The target is an avidin family protein from Alphaproteobacteria.

Target sequence: MILKRFACSLSLLALPFGAGAQSLAPQTTWVNDHAKLVIQSVDGGGQLAGTYTNYDAGFGCAGRPFPVTGWIDGDLISFTVHRTDPANCTIIQAWTGFVRDGQLLVEYLAAATEGGRSGPIKGTDRYRQQ

Starting nanobody, numbered sequentially rather than by an antibody scheme: QVQLVESGGGLVQAGGSLRLSCAASGFTISSYNGHWYRQAPGKEREWVAAIKDDGSKTHYADSVKGRFTISRDNAKNTVYLQMNSLKPEDTAVYYCNVRPSMWDEYGPSYWGQGTQVTVSS

Computed backbone of the complex, before any changes:
Amino acid sequence: MILKRFACSLSLLALPFGAGAQSLAPQTTWVNDHAKLVIQSVDGGGQLAGTYTNYDAGFGCAGRPFPVTGWIDGDLISFTVHRTDPANCTIIQAWTGFVRDGQLLVEYLAAATEGGRSGPIKGTDRYRQQ
Amino acid sequence: QVQLVESGGGLVQAGGSLRLSCAASGFTISSYNGHWYRQAPGKEREWVAAIKDDGSKTHYADSVKGRFTISRDNAKNTVYLQMNSLKPEDTAVYYCNVRPSMWDEYGPSYWGQGTQVTVSS
């Protein structure tokens, strides 16, 4: 009886799309105050091509775009970036995350050999679609 | 209490120079990487330059390389941007930004309120 009423009530409402502004679609750009992810293409198997740029001077090669290697499946993403310039930077960074409520939410783990600092670097980040 | 204040903006003729300063108060910038960004009317904010907390490395956007120099004086708690050979396309509000340099302390960044630079032709 109660389950019948729940089902009937929900079926009578014109629900809005749950999709929001998310979509890790080709030719999209995702930004925050220190970084940019450009998704250029996504092939039939979900492999993405694009670039990642980080503007923080504490990360290698600030302001330079580097190609990403990774995967997109719906609102899910994972990718790796090798940011390297032999004189200036070496960092390998892996990201995993998803789009929720129009924002790209990620966790990352990186390895770097910059400025006498070594070992894993981890954190979270948040991007909006540009 | 904590703030960054930019100064040194203004109106200048093309080919001229300006020196921007970004003074921190309420915290010490010696453990922060420094950055300059700019935003022209109707355009996205763009990164301009970056400097390591100890000043050992600097980076520049291609559009400003050879004309702009970022520097810092940690004893004065200040980051600078020397802008030479200014062009009308350098017209923008310039923002200072600092972020913690410690890899395991990914804390908040601090932003100034911006200073207007206008380059007349």

All structures and binding effects here were computed, not measured, and could be mistaken.

## Mutant 1: R99A

The change R99A, in the binder's CDR3, was predicted to render it far less sticky toward the target. In the starting design, R99 formed salt bridges with target D33 and D56 and lay against target H34. Alanine has neither the charge nor the reach for this, which probably explains why the mutant could not be placed reliably on the target. R99 stayed.

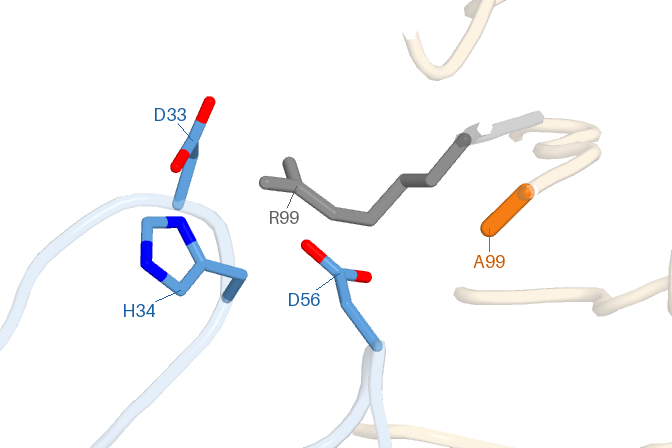
R99A beside target D33, H34 and D56, with the old side chain in gray, the new one in orange and target residues in blue. The close-ups each come from a single predicted structure, whose polar contacts are dashed; the text counts only contacts that most of the models share.

## Mutant 2: H35W

The predicted binding call for H35W, in CDR1, was a large loss. Binder H35 had hydrogen-bonded to the backbone of target Y55 and rested against D56. With tryptophan, no dependable complex emerged. A broad, rigid and mostly nonpolar ring may have been hard to fit into this polar spot, and the change was dropped.

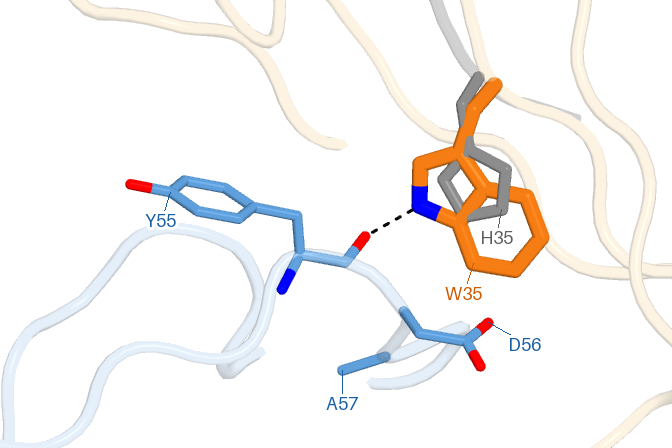
H35W with target Y55, D56 and A57.

## Mutant 3: H59M

Judged against the best design so far, still the starting one, H59M conferred greatly diminished predicted binding. Binder H59, in CDR2, had sat against C61 and A62 in a target loop, whereas the methionine mutant had no trustworthy placement. Perhaps a flat ring suited that surface better than a flexible chain, though the contacts did not establish this. Histidine was kept.

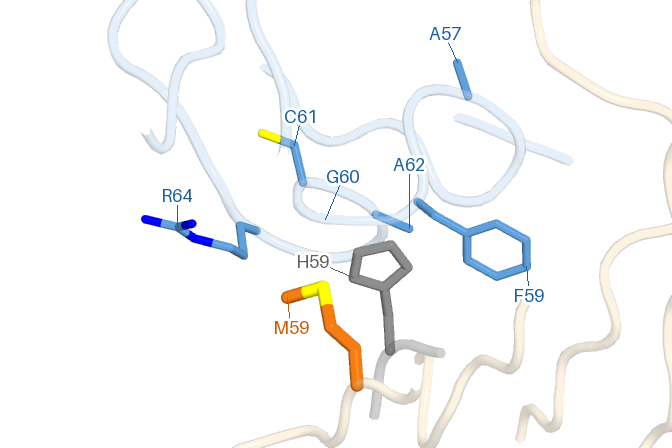
H59M with target A57, F59, G60, C61, A62 and R64.

## Mutant 4: N33R

N33R made the binder much less sticky toward the target in the prediction. Binder N33, in CDR1, had hydrogen-bonded to target D56 and touched A57. Arginine might seem a natural partner for an aspartate, but the mutant yielded no convincing bound structure. The site probably had room for a short polar side chain and not a long one. The starting design remained the best so far.

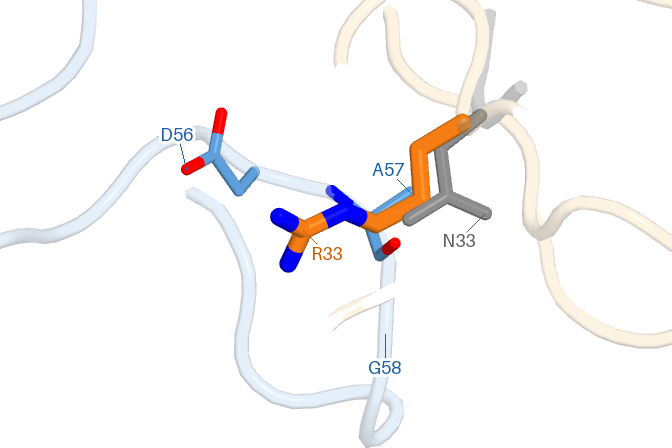
N33R with target D56, A57 and G58.

## Mutant 5: G107K

For G107K, in CDR3, the computed binding call was a gain. Neither the glycine nor the lysine made lasting contact with the target, so the contacts did not explain the result. Replacing glycine restricts a loop's backbone, and lysine adds positive charge, either of which might have helped indirectly. This mutant became the best design so far.

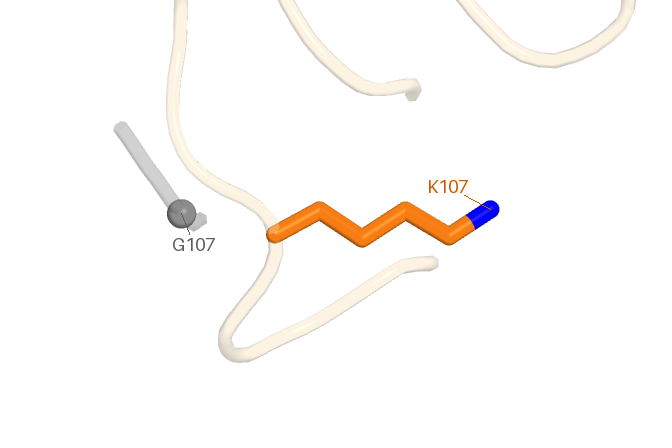
G107K, with the old binder laid onto the new pose and no target residue near enough to draw.

## Mutant 6: P100K

Compared with the G107K design, adding P100K conferred improved predicted binding. At this CDR3 position, proline and lysine alike only grazed target D56. The differences appeared elsewhere: binder K107 gained a hydrogen bond to target Y108, binder W103 reached target S118, and binder H35 moved its hydrogen bond from the backbone of target Y55 to that of A57. Binder R99 also lost its salt bridge to target D33.

Removing proline's constraint may have let the loop settle more favorably, although no one contact could be credited. P100K was carried forward alongside G107K.

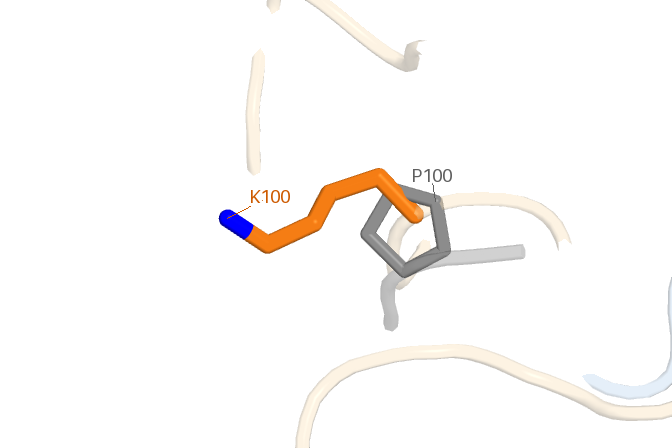
P100K, with no target residue close enough to be shown.

## Mutant 7: W103F

W103F, also in CDR3, was expected to leave the binder less sticky toward the target. Binder W103 had spread across target strand residues A112, E114, R117, S118, G119 and I121. Phenylalanine kept much of that footprint but no longer reached S118 or G119. Elsewhere, binder W47 lost touch with target A62, and the hydrogen bond from binder H35 returned to the target Y55 backbone. The smaller ring seemed to cover this broad patch less fully, and tryptophan was retained.

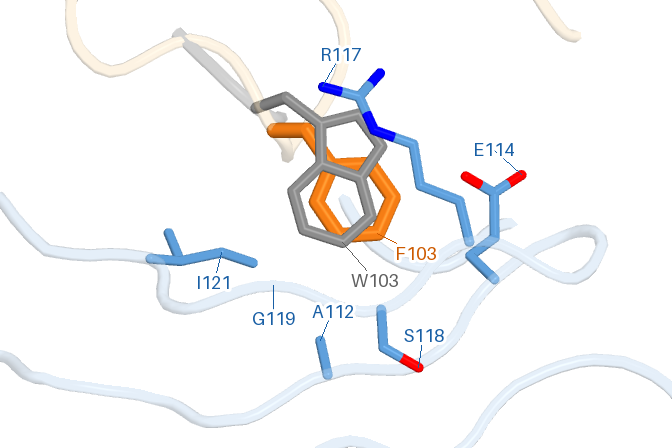
W103F with target A112, E114, R117, S118, G119 and I121.

## Mutant 8: R99G

The modelled binding call for R99G was a heavy loss. In the best design so far, binder R99 still formed a salt bridge with target D56 and leaned on H34. Glycine made no persistent contact, and the binder shifted on the target. Binder N33 lost its hold on target D56 and A57, and binder H35 lost its bond to the A57 backbone. New contacts, such as binder M102 with target I91, evidently did not compensate. As with alanine, the result suggested that arginine anchored the surrounding interface, and it stayed.

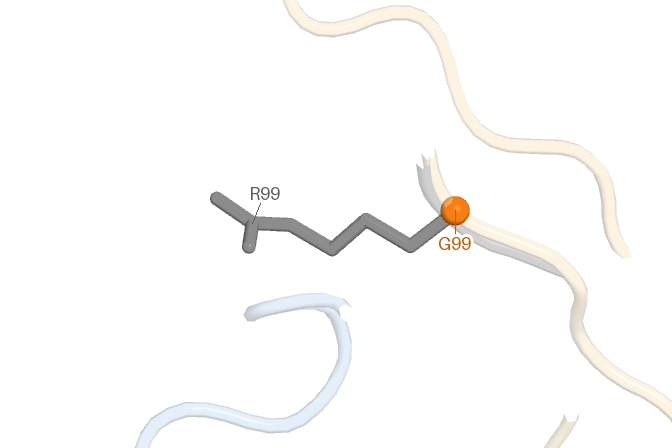
R99G, with the old binder superimposed on the new pose and no target residue within drawing range.

## Mutant 9: R99F

Set against the best design so far, R99F conferred sharply diminished predicted binding. Phenylalanine touched target D56 and A57 but could not replace the salt bridge. The binder again moved, with its N33 leaving target D56 and A57 while its Y37 met target Y55 and G63. Since both small and bulky uncharged residues had fared badly, position 99 appeared to need arginine's charge and hydrogen bonding rather than volume alone. The change was discarded.

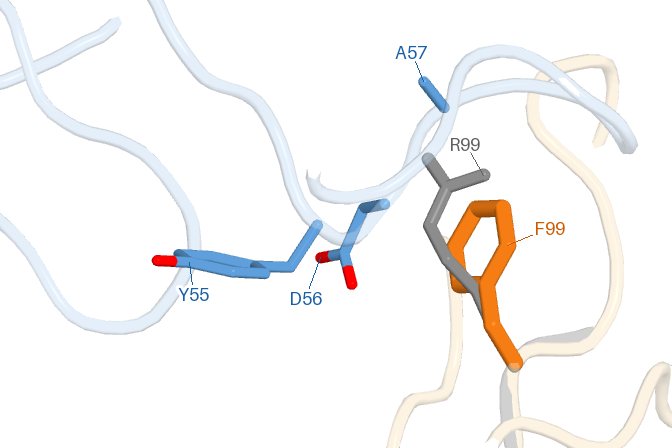
R99F with target Y55, D56 and A57, the old binder overlaid on the new pose.

## Mutant 10: A50W

A50W, in CDR2, rendered the modelled binder far less sticky toward the target. Binder A50 had nestled against target A57, whereas tryptophan met G58 instead. Binder N33 lost its contacts with target D56 and A57, and binder H35 traded its bond to the A57 backbone for one to D56. The large ring probably displaced the target loop from its snug seat. Even a restored salt bridge between binder R99 and target D33 did not offset this, and alanine was kept.

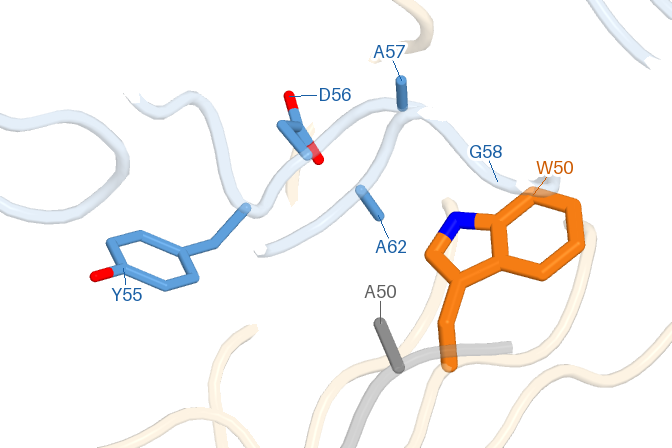
A50W with target Y55, D56, A57, G58 and A62.

## Mutant 11: M102F

The predicted binding call for M102F, in CDR3, was essentially no change. Methionine and phenylalanine both lay against target G58, F59, E114 and I121, where the loop met the strands. This site seemed to accept either hydrophobic side chain, with no evident reward for an aromatic ring. The best design so far kept M102.

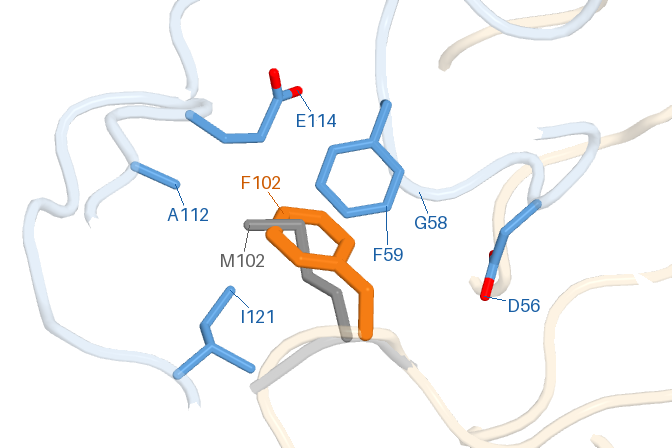
M102F with target D56, G58, F59, A112, E114 and I121.

## Mutant 12: A50F

Relative to the best design so far, A50F conferred much weaker predicted binding. Like tryptophan, phenylalanine touched target G58 in place of A57. Once more, binder N33 parted from target D56 and A57, and binder H35 lost its bond to the A57 backbone. That both aromatics caused similar disruption strengthened the inference that this position had little spare room. A50 stayed.

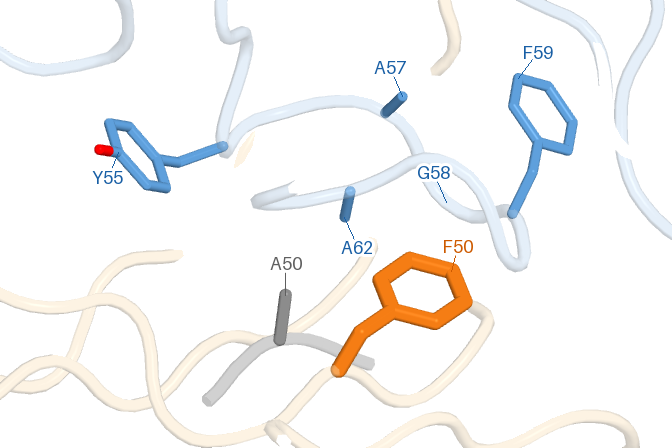
A50F with target Y55, A57, G58, F59 and A62.

## Mutant 13: I51P

I51P, in CDR2, was computed to make the binder a great deal less sticky toward the target. Binder I51 had only brushed target A57, and proline made similarly faint contact with A57 and G58. However, binder N33 lost its contacts with target D56 and A57, and binder E44 lost a salt bridge to target R128. Isoleucine here usually supports the nanobody's core, and proline lacks a backbone NH for strand pairing, so the harm plausibly came from distorting the binder itself. The change was not kept.

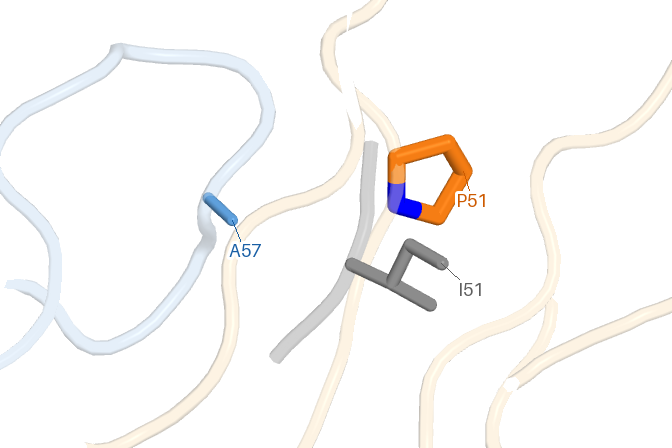
I51P next to target A57.

## Mutant 14: H35R

The computed binding call for H35R was a gain. Binder H35 had rested on target D56 and hydrogen-bonded to the A57 backbone. Arginine instead formed salt bridges with target D33 and D56, hydrogen-bonded to the D33 backbone, and lay along H34 and Y55. Elsewhere, binder W103 gained contact with target F59, while binder K52 lost a salt bridge to target E114.

Arginine is large, like the tryptophan tried here earlier, but its slender, flexible chain ends in a positive charge. That likely let it reach and pair with the aspartates. This mutant became the best design so far.

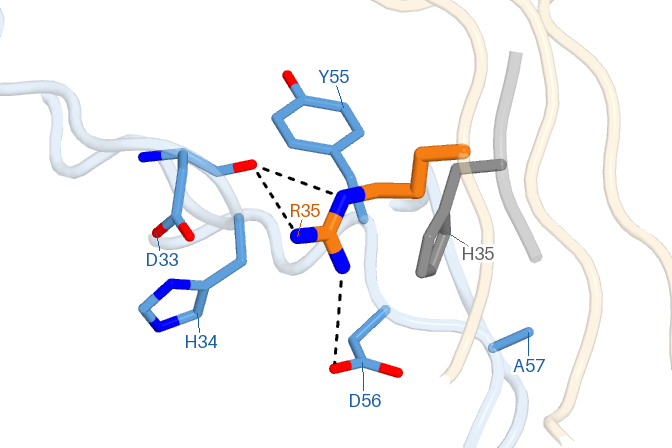
H35R with target D33, H34, Y55, D56 and A57.

## Mutant 15: G34A

Judged against the H35R design, G34A conferred no appreciable change in predicted binding. Although this CDR1 position lay between the binder's contact residues N33 and R35, neither glycine nor alanine engaged the target consistently. The added methyl group appeared to be tolerated without helping, and glycine remained.

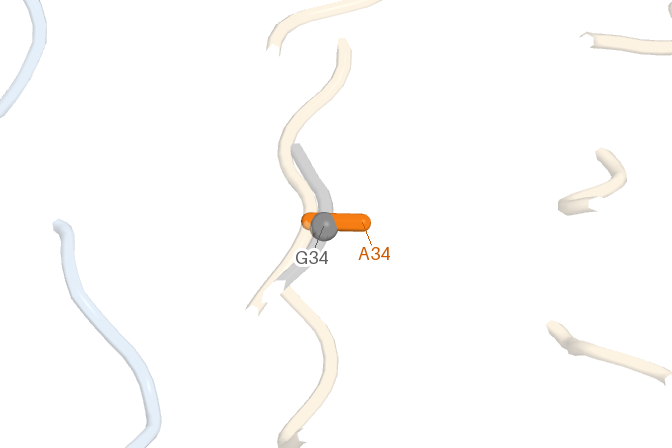
G34A, with no target residue lying close enough to draw.

## The final design

The best design overall carried H35R, P100K and G107K. It was predicted to bind far better than the starting nanobody, and its interface was modelled with confidence.

Final sequence: QVQLVESGGGLVQAGGSLRLSCAASGFTISSYNGRWYRQAPGKEREWVAAIKDDGSKTHYADSVKGRFTISRDNAKNTVYLQMNSLKPEDTAVYYCNVRKSMWDEYKPSYWGQGTQVTVSS

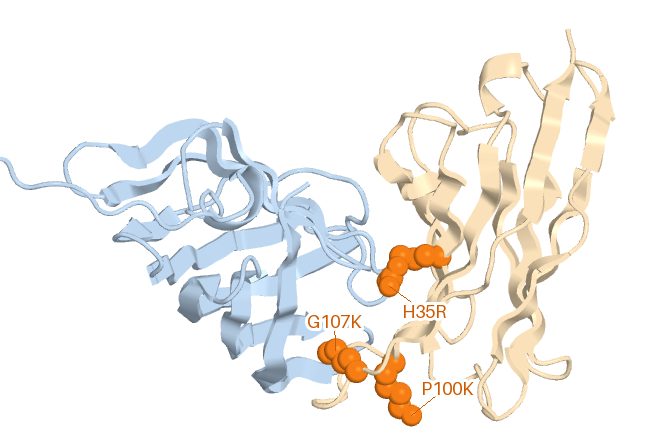
The whole final complex, with the target in pale blue, the binder in pale orange and the side chains that differ from the start as orange spheres.

## What this target wants from a binder

Above all, the predictions favored long, positive side chains facing the target's aspartates. In the final model, binder R35 paired with target D33 and D56, and binder R99 with target D56 and D125. Binder N33 added a short hydrogen-bonding partner for D56.

Along the target loop from Y55 to G63, the models favored a small residue at binder position 50 and histidine at 59. On the target strands, they preferred tryptophan's broad ring at binder position 103, while either methionine or phenylalanine served at 102. Binder framework residues Y37, W47 and W111 also contacted the target, but were never varied. Lysines at binder positions 100 and 107 improved predicted binding, perhaps indirectly, as neither was a steady contact in the final model.

The predictions argued against uncharged replacements for binder R99, aromatic bulk at 50, tryptophan at 35, methionine at 59, a smaller ring at 103 and proline at 51. Positive charge was favored only in certain places, since arginine was predicted to help at binder position 35 and to hurt badly at nearby 33.